# Substitutions in a nanobody modelled against an Alteromonas phosphatase-domain protein

Target, a tyrosine-specific protein phosphatase domain-containing protein from Alteromonas (possibly one domain of it): MADDNGRFPWFSLYGGKICFGNRPDTASWAPLLSAKVSHIATVQTRDENAADIRHQCLTSGLKWMWVPFETTSISASIEEAFLHQYLREITTVLKDGAHLYLHCDSTLSRCSLLFYALCHYNRLPSDSAYCALHSINPQANALSRRELKWAASLGHAALKG

Starting nanobody (VHH): EVQLQASGGGFVQPGGSLRLSCAASGAISRIFLMGWFRQAPGKEREFVSAIINGDGTTHYYADSVKGRFTISRDNSKNTVYLQMNSLRAEDTATYYCAWRGIPLWDLEEDYWGQGTQVTVSS

Predicted starting complex, target first:
């Protein structure tokens, strides 16, 4: 999600940068390329047409990551195992210097929770993680305390193994 | 192309046992989940059991089958088994094996076998 000047709310982590925003539309791709985005992570399901973003990434020379955030067809424990692996892989590409843009639907809830979990997985203190989340999504106050605690616990559990 | 062949279904009385097998062929390099799902007529497909190869190997079970079903794997990593004990009428379904890679790099990471029928009836 770019500001009025086309500027992305990057958060630096290791040698890379990460932010998140709305699903890219036709007007989004030029700003993403100008911002030197290297990876687009789709935090949406197959039924939400994640394949369209994959196709656009291939066309634009961007690397695509699929991080589906699903609860309905897999047990919560299995979903958490996948989410732990996603946190590890996202961390790996950031350590390699990736400029990573995450997107989900316009609520930004899934991206916000995934980002908050990522901060905790990478051992940011809670105050720092919370500030980082709000630097990217000023509307993060819409997330409940329970949701944020769940995301923090997810990040800590992925770190322990 | 990966192909999955599920087998071992059958007709059994309540309290009986069956062992399902899922054999994989083709190039299988990045498989994260190997599992079993089932679908009874008129119902949605539901999770039964899975082996997940993340940081270590973990075995998962739906609450409805815990203690009765055991998932296991051949050391070759090309075959997964589901031992089903103390079978009940509600276990009657078509059982599907599914293998899934880490989605991160490709949308087409799900592989499904043809179903094998399990019928538990007196």
């Amino acid at each position: 999600m770019a500001d009025d000047n086309g500027r992305f709310p990057w958060f630096s982590l290791y040698g890379g940068k990460i932010c998140f925003g709305n699903r890219p539309d036709t007007a989004s791709w030029a700003p993403l390329l100008s911002a030197k985005v290297s990876h687009i992570a789709t935090v949406q399901t197959r039924d939400e047409n994640a394949a369209d973003i994959r196709h656009q990434c291939l066309t634009s020379g961007l690397k695509w990551m699929w991080v589906p955030f699903e609860t309905t067809s897999i047990s919560a424990s299995i979903e958490e195992a996948f989410l732990h692996q996603y946190l590890r892989e996202i961390t790996t590409v950031l350590k390699d210097g990736a400029h990573l843009y995450l997107h989900c639907d316009s609520t930004l809830s899934r991206c916000s929770l995934l980002f908050y979990a990522l901060c905790h997985y990478n051992r940011l203190p809670s105050d720092s993680a919370y500030c980082a989340l709000h630097s990217i999504n000023p509307q993060a106050n819409a997330l409940s305390r329970r949701e944020l605690k769940w995301a923090a616990s997810l990040g800590h559990a992925a770190l322990k193994g | 192309e990966v192909q999955l062949q599920a087998s071992g279904g059958g007709f059994v009385q309540p309290g009986g046992s069956l062992r399902l097998s899922c054999a994989a062929s083709g190039a299988i390099s990045r498989i994260f989940l190997m599992g079993w799902f089932r679908q009874a007529p008129g119902k949605e497909r539901e999770f039964v059991s899975a082996i997940i190869n993340g940081d270590g190997t973990t075995h998962y079970y739906a609450d409805s089958v815990k203690g009765r079903f055991t998932i296991s794997r051949d050391n070759s990593k090309n075959t997964v088994y589901l031992q089903m004990n103390s079978l009940r009428a509600e276990d009657t379904a078509t059982y599907y094996c599914a293998w899934r890679g880490i989605p991160l790099w490709d949308l087409e990471e799900d592989y499904w076998g043809q179903g094998t029928q399990v019928t538990v009836s007196s």

The site comprised a target strand (W64 to W66), a helical stretch from S77 to E89, a second helical patch (A50, A51, R54), nearby loops and the C-terminus. Residues are numbered sequentially along each chain, without an antibody numbering scheme. All structures and binding outcomes were in silico predictions, and none was measured. Each variant was built on, and compared with, the best design up to that point, called the parent.

## The binder's CDR loops

The F32Y/T57V/D106G/L107P variant, altered in all three CDRs, had lower predicted affinity than the starting design. Neither could be placed reliably on the target, so no contacts were available to explain the difference.

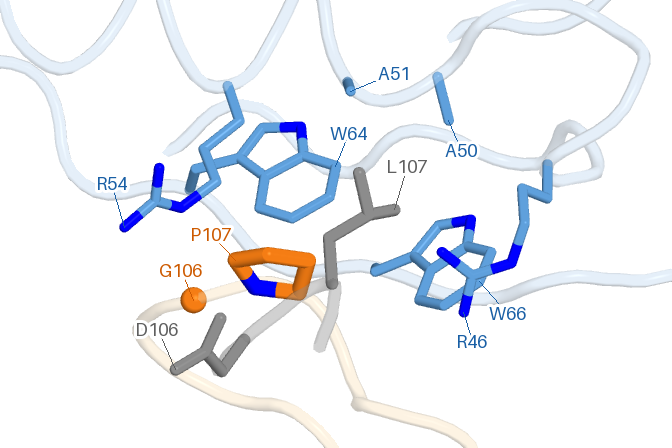
Binder L107P and D106G with target R46, R54, W64 and W66; in all close-ups, old side chains are gray, new ones orange and target residues blue. Throughout, dashed lines are the polar contacts of just the one model drawn; the text follows the consensus of the predictions, so the two can differ.

The computed effect of F32V/D106L on binding was unfavorable. It removed an aromatic ring from CDR1 and a charge from CDR3, but the placement remained uncertain and neither substitution could be singled out.

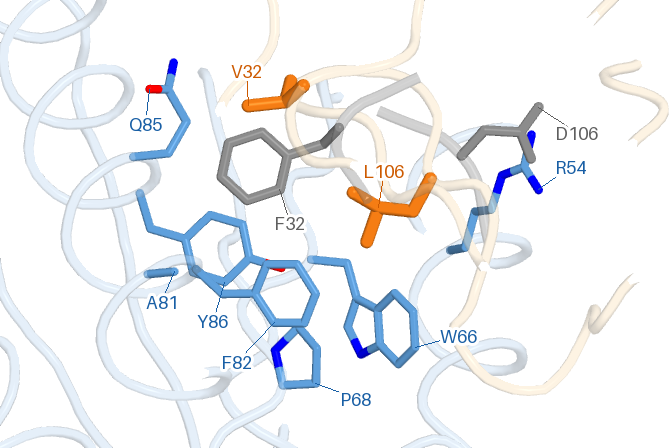
Binder F32V and D106L with target residues including W66, A81, F82 and Y86.

Per the model, G101E probably lowered affinity. Replacing glycine with glutamate adds charge and could restrict the CDR3 backbone, although no dependable pose supported either explanation.

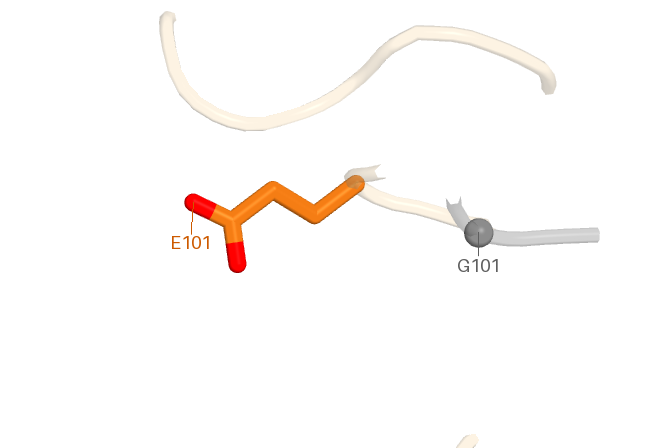
Binder G101E, with no target residue close enough to be drawn.

The G56R variant's predicted affinity was higher, and it became the parent. The complex now had a defined pose, yet the new CDR2 arginine made no persistent target contact. Any benefit was presumably indirect, perhaps through loop shape or charge.

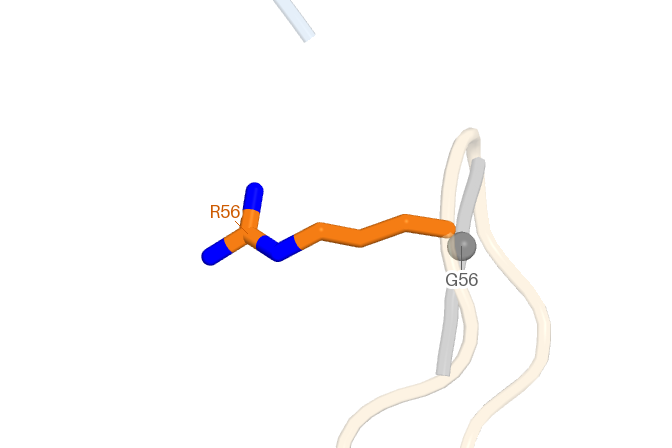
Binder G56R, with no target residue near enough to be shown.

## Contacts with the target helices

For L33I/E108L, the predicted effect on binding was strongly unfavorable. In the parent, binder L33 in CDR1 lay against target F82, and binder E108 in CDR3 grazed target R54. The variant had no reliable pose. Either a poorer fit of the branched isoleucine or the loss of an acid near the arginine could have contributed.

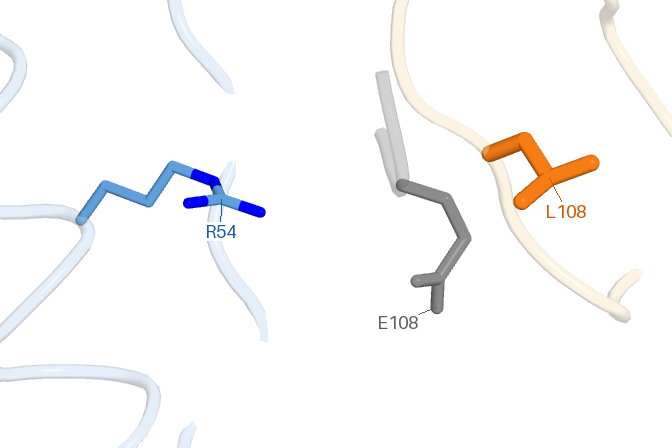
Binder E108L beside target R54, with the variant laid onto the parent's pose.

According to the model, R100Y probably left affinity about unchanged, and the parent was kept. Arginine and tyrosine at this CDR3 position both rested on target F82, which suggested that either could supply a surface for the ring.

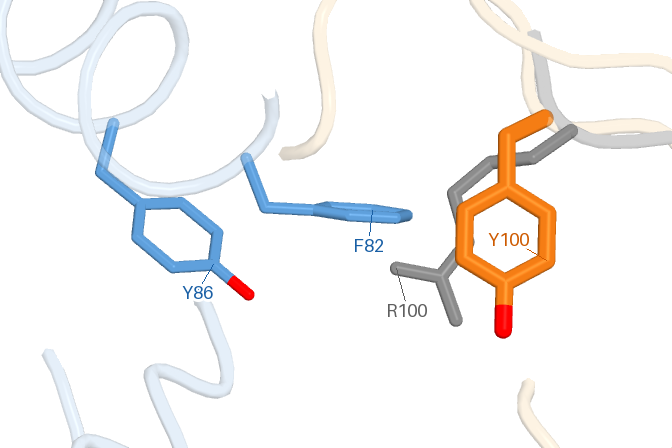
Binder R100Y with target F82 and Y86.

The L107W variant seemingly bound less well than the parent in the prediction. The CDR3 leucine had only brushed target R54 and W64, whereas tryptophan lay against target R46, A50, A51, R54, W64 and W66. The pose shifted, however: binder L104 left target M65 and Q85, and binder D55 left target G161, while new contacts formed with target W66, F82 and R88. The larger ring may have been accommodated at the expense of the fit elsewhere.

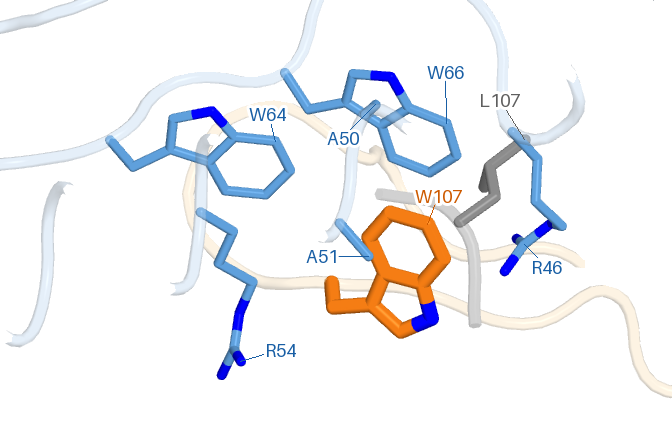
Binder L107W with target R46, A50, A51, R54, W64 and W66, the old binder laid onto the new pose.

The computed effect of I52T was a large loss of binding. Binder I52 in CDR2 had covered target I78 and A81, and with threonine the pose was no longer dependable. A smaller, hydroxyl-bearing side chain probably suited this nonpolar patch poorly.

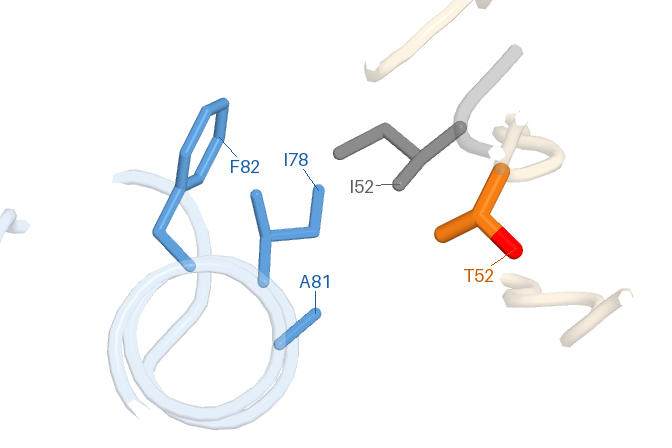
Binder I52T with target I78, A81 and F82.

## CDR3 and the target strand

Per the model, W105S/L107W probably lowered affinity sharply. Binder W105 had been nestled among target H39, K63, W64, M65, E89, I90, V93 and L100, while binder L107 skimmed target R54 and W64. The variant could not be placed with confidence. Because L107W alone had been unfavorable, the loss could not be assigned wholly to the serine.

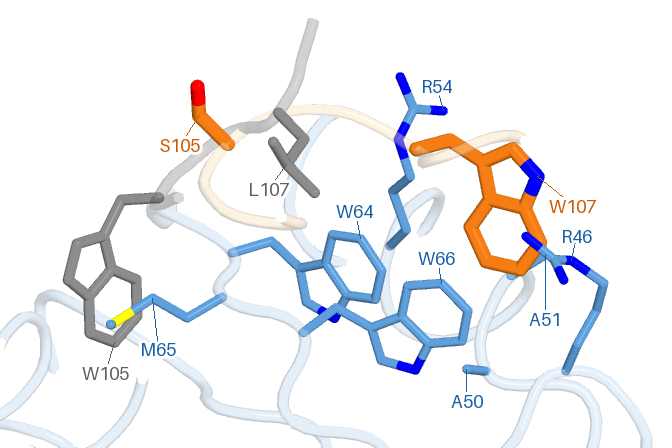
Binder W105S and L107W with target residues including R54, W64, M65 and W66.

The D55Q/W105A variant had higher predicted affinity and became the parent. In CDR2, glutamine gave up the aspartate's salt bridge to target R88 but lay against both R88 and G161. Binder A105 kept side-chain packing only with target M65, and its backbone hydrogen-bonded to the target W66 backbone and to target E89. Binder L104 gained target F82 and lost its packing on M65 and E89, and binder I52 left target A81.

The tryptophan's extensive packing was therefore dispensable in this setting. Alanine may have let the loop backbone approach the strand, though its contribution was not separated from that of D55Q.

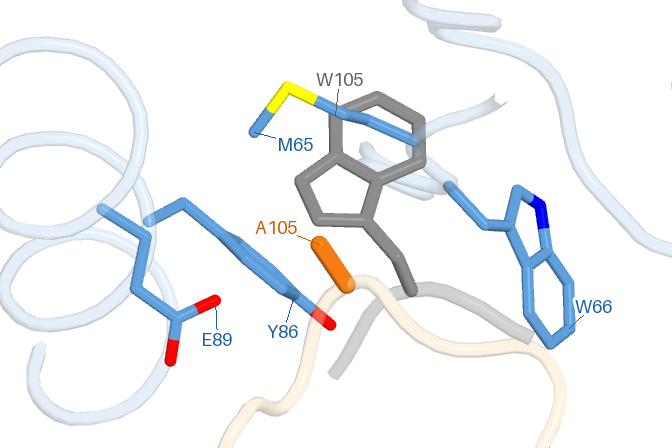
Binder W105A with target M65, W66, Y86 and E89, the old binder laid onto the new pose.

## The flanks of CDR3 and neighboring loops

The predicted effect of E109Y on binding was unfavorable. Binder E109 had only grazed target R46, while tyrosine settled against target W66. Binder F32 and I52 gained target A81, and binder I102 gained target F82, but binder L104 lost target F82, Q85 and Y86. This mixed exchange did not clearly explain the decline.

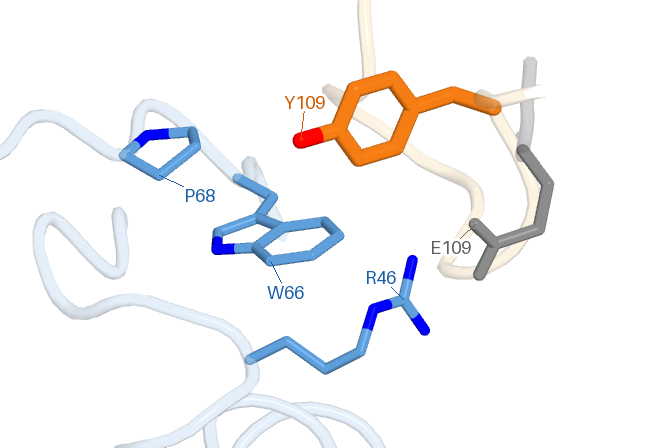
Binder E109Y with target R46, W66 and P68.

In the model, R100Y/L107W probably reduced affinity by a wide margin. Binder Y100 lay on target F82, which the arginine had only brushed, and binder W107 reached target R46 alone, giving up the leucine's contacts with R54 and W64. The pose shifted. Although binder I102 gained target Q85, binder Q55 left target R88, and binder L104 lost both target Q85 and its backbone hydrogen bond to target E89. The two rings apparently failed to seat well together in this loop.

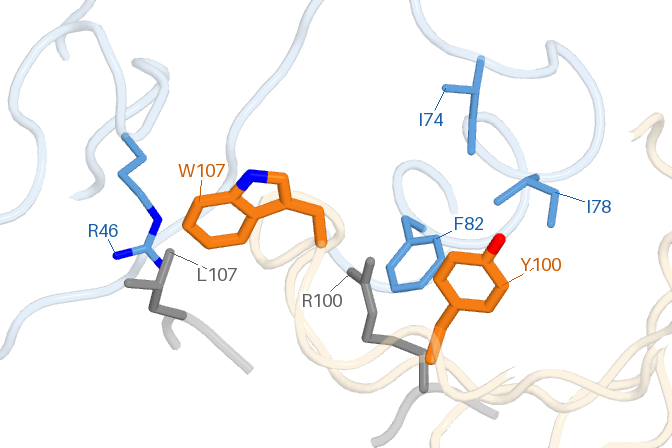
Binder L107W and R100Y with target R46, I74, I78 and F82, the old binder laid onto the new pose.

The L33R/G54E/P103T/L104E variant's predicted affinity was far below the parent's. Binder L33 and L104 had both lain on target F82, with L104 also covering Q85 and Y86, while binder G54 and P103 had touched the same helix lightly. No reliable pose remained. Charges placed against this aromatic surface, including a glutamate near target E89, were a plausible cause, but no substitution was isolated.

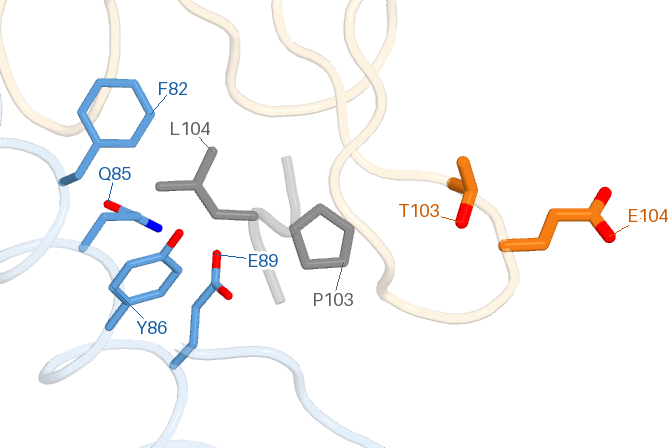
Binder L104E and P103T with target F82, Q85, Y86 and E89, the variant laid onto the parent's pose.

For R56I/L107Q, the computed effect was strongly unfavorable. Binder R56 had been in marginal contact with target K160 and G161, and binder L107 had rested on target R54 and W64. The variant lacked a dependable pose. Removing the arginine introduced earlier, putting an amide against the target tryptophan, or both could have been responsible.

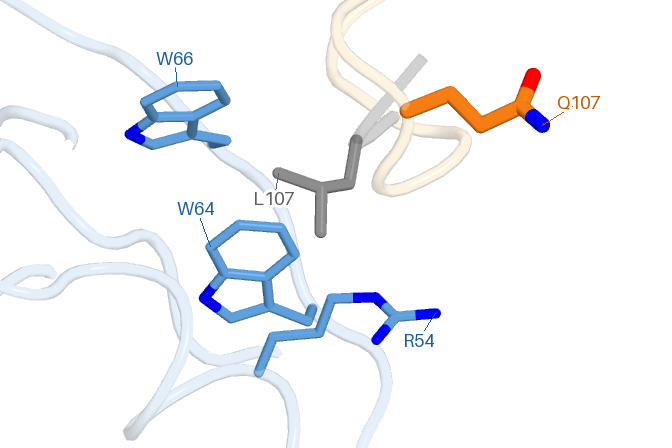
Binder L107Q with target R54, W64 and W66.

Per the model, R100Y/L107W/E109Y/D110E probably boosted affinity greatly, and this variant replaced the parent. Binder Y100 moved from the vicinity of target F82 and Y86 onto T72. Binder W107 spanned target R46, A50, A51, R54, W64 and W66, with a backbone hydrogen bond to R46. Binder Y109 lay on target W66 and T71 and hydrogen-bonded to the T71 backbone. Position 110 made no lasting contact with either acid. Binder framework residues F37 and F47 gained target I74, and binder F32 gained target A81, while binder L104 again left target F82, Q85 and Y86.

None of the three aromatic substitutions had helped singly on the parents tested, and R100Y/L107W had fared poorly. The gain thus appeared to depend on the combination, and a role for D110E could not be excluded.

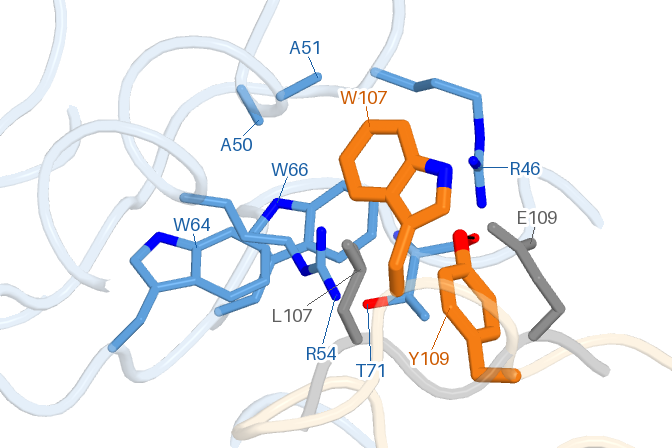
Binder L107W and E109Y with target residues including R46, R54, W64, W66 and T71.

## The interface as a whole

The best design carried D55Q/G56R/R100Y/W105A/L107W/E109Y/D110E. It had a confidently modelled interface and was predicted to bind far better than the starting nanobody.

Its sequence was: EVQLQASGGGFVQPGGSLRLSCAASGAISRIFLMGWFRQAPGKEREFVSAIINGQRTTHYYADSVKGRFTISRDNSKNTVYLQMNSLRAEDTATYYCAWYGIPLADWEYEYWGQGTQVTVSS

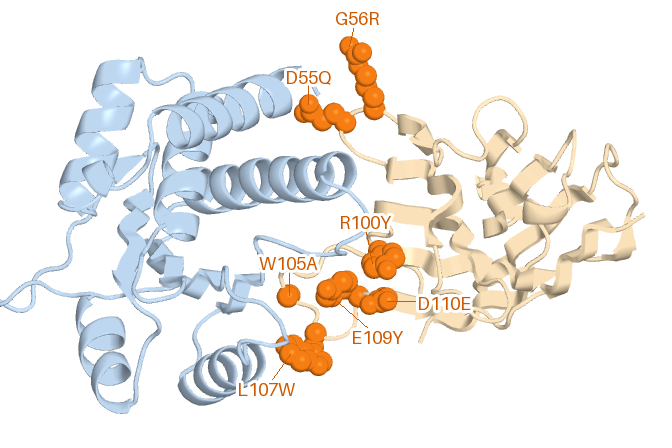
The final complex, with the target pale blue, the binder pale orange and side chains that differ from the start as orange spheres.

The predictions favored nonpolar cover for the target surface from I74 to Y86, supplied by binder F32, L33, I52, I102 and P103 together with framework F37, F47 and Y60. At the target strand, they favored backbone pairing with W66, made in the final design by binder L104 next to the small A105. Binder W107 against target R46, R54, W64 and W66, Y109 against W66 and T71, and Y100 against T72 were favored as a set, accompanied by E110. In CDR2, R56 was favored despite its minimal contact, and neutral Q55 sufficed beside target R88.

The predictions disfavored threonine at binder position 52, glutamate at 101 in the starting design, and combinations that placed charges at 33 and 104 or glutamine at 107. They also argued against judging a large aromatic side chain by its own contacts, since extensive packing did not by itself bring higher predicted affinity.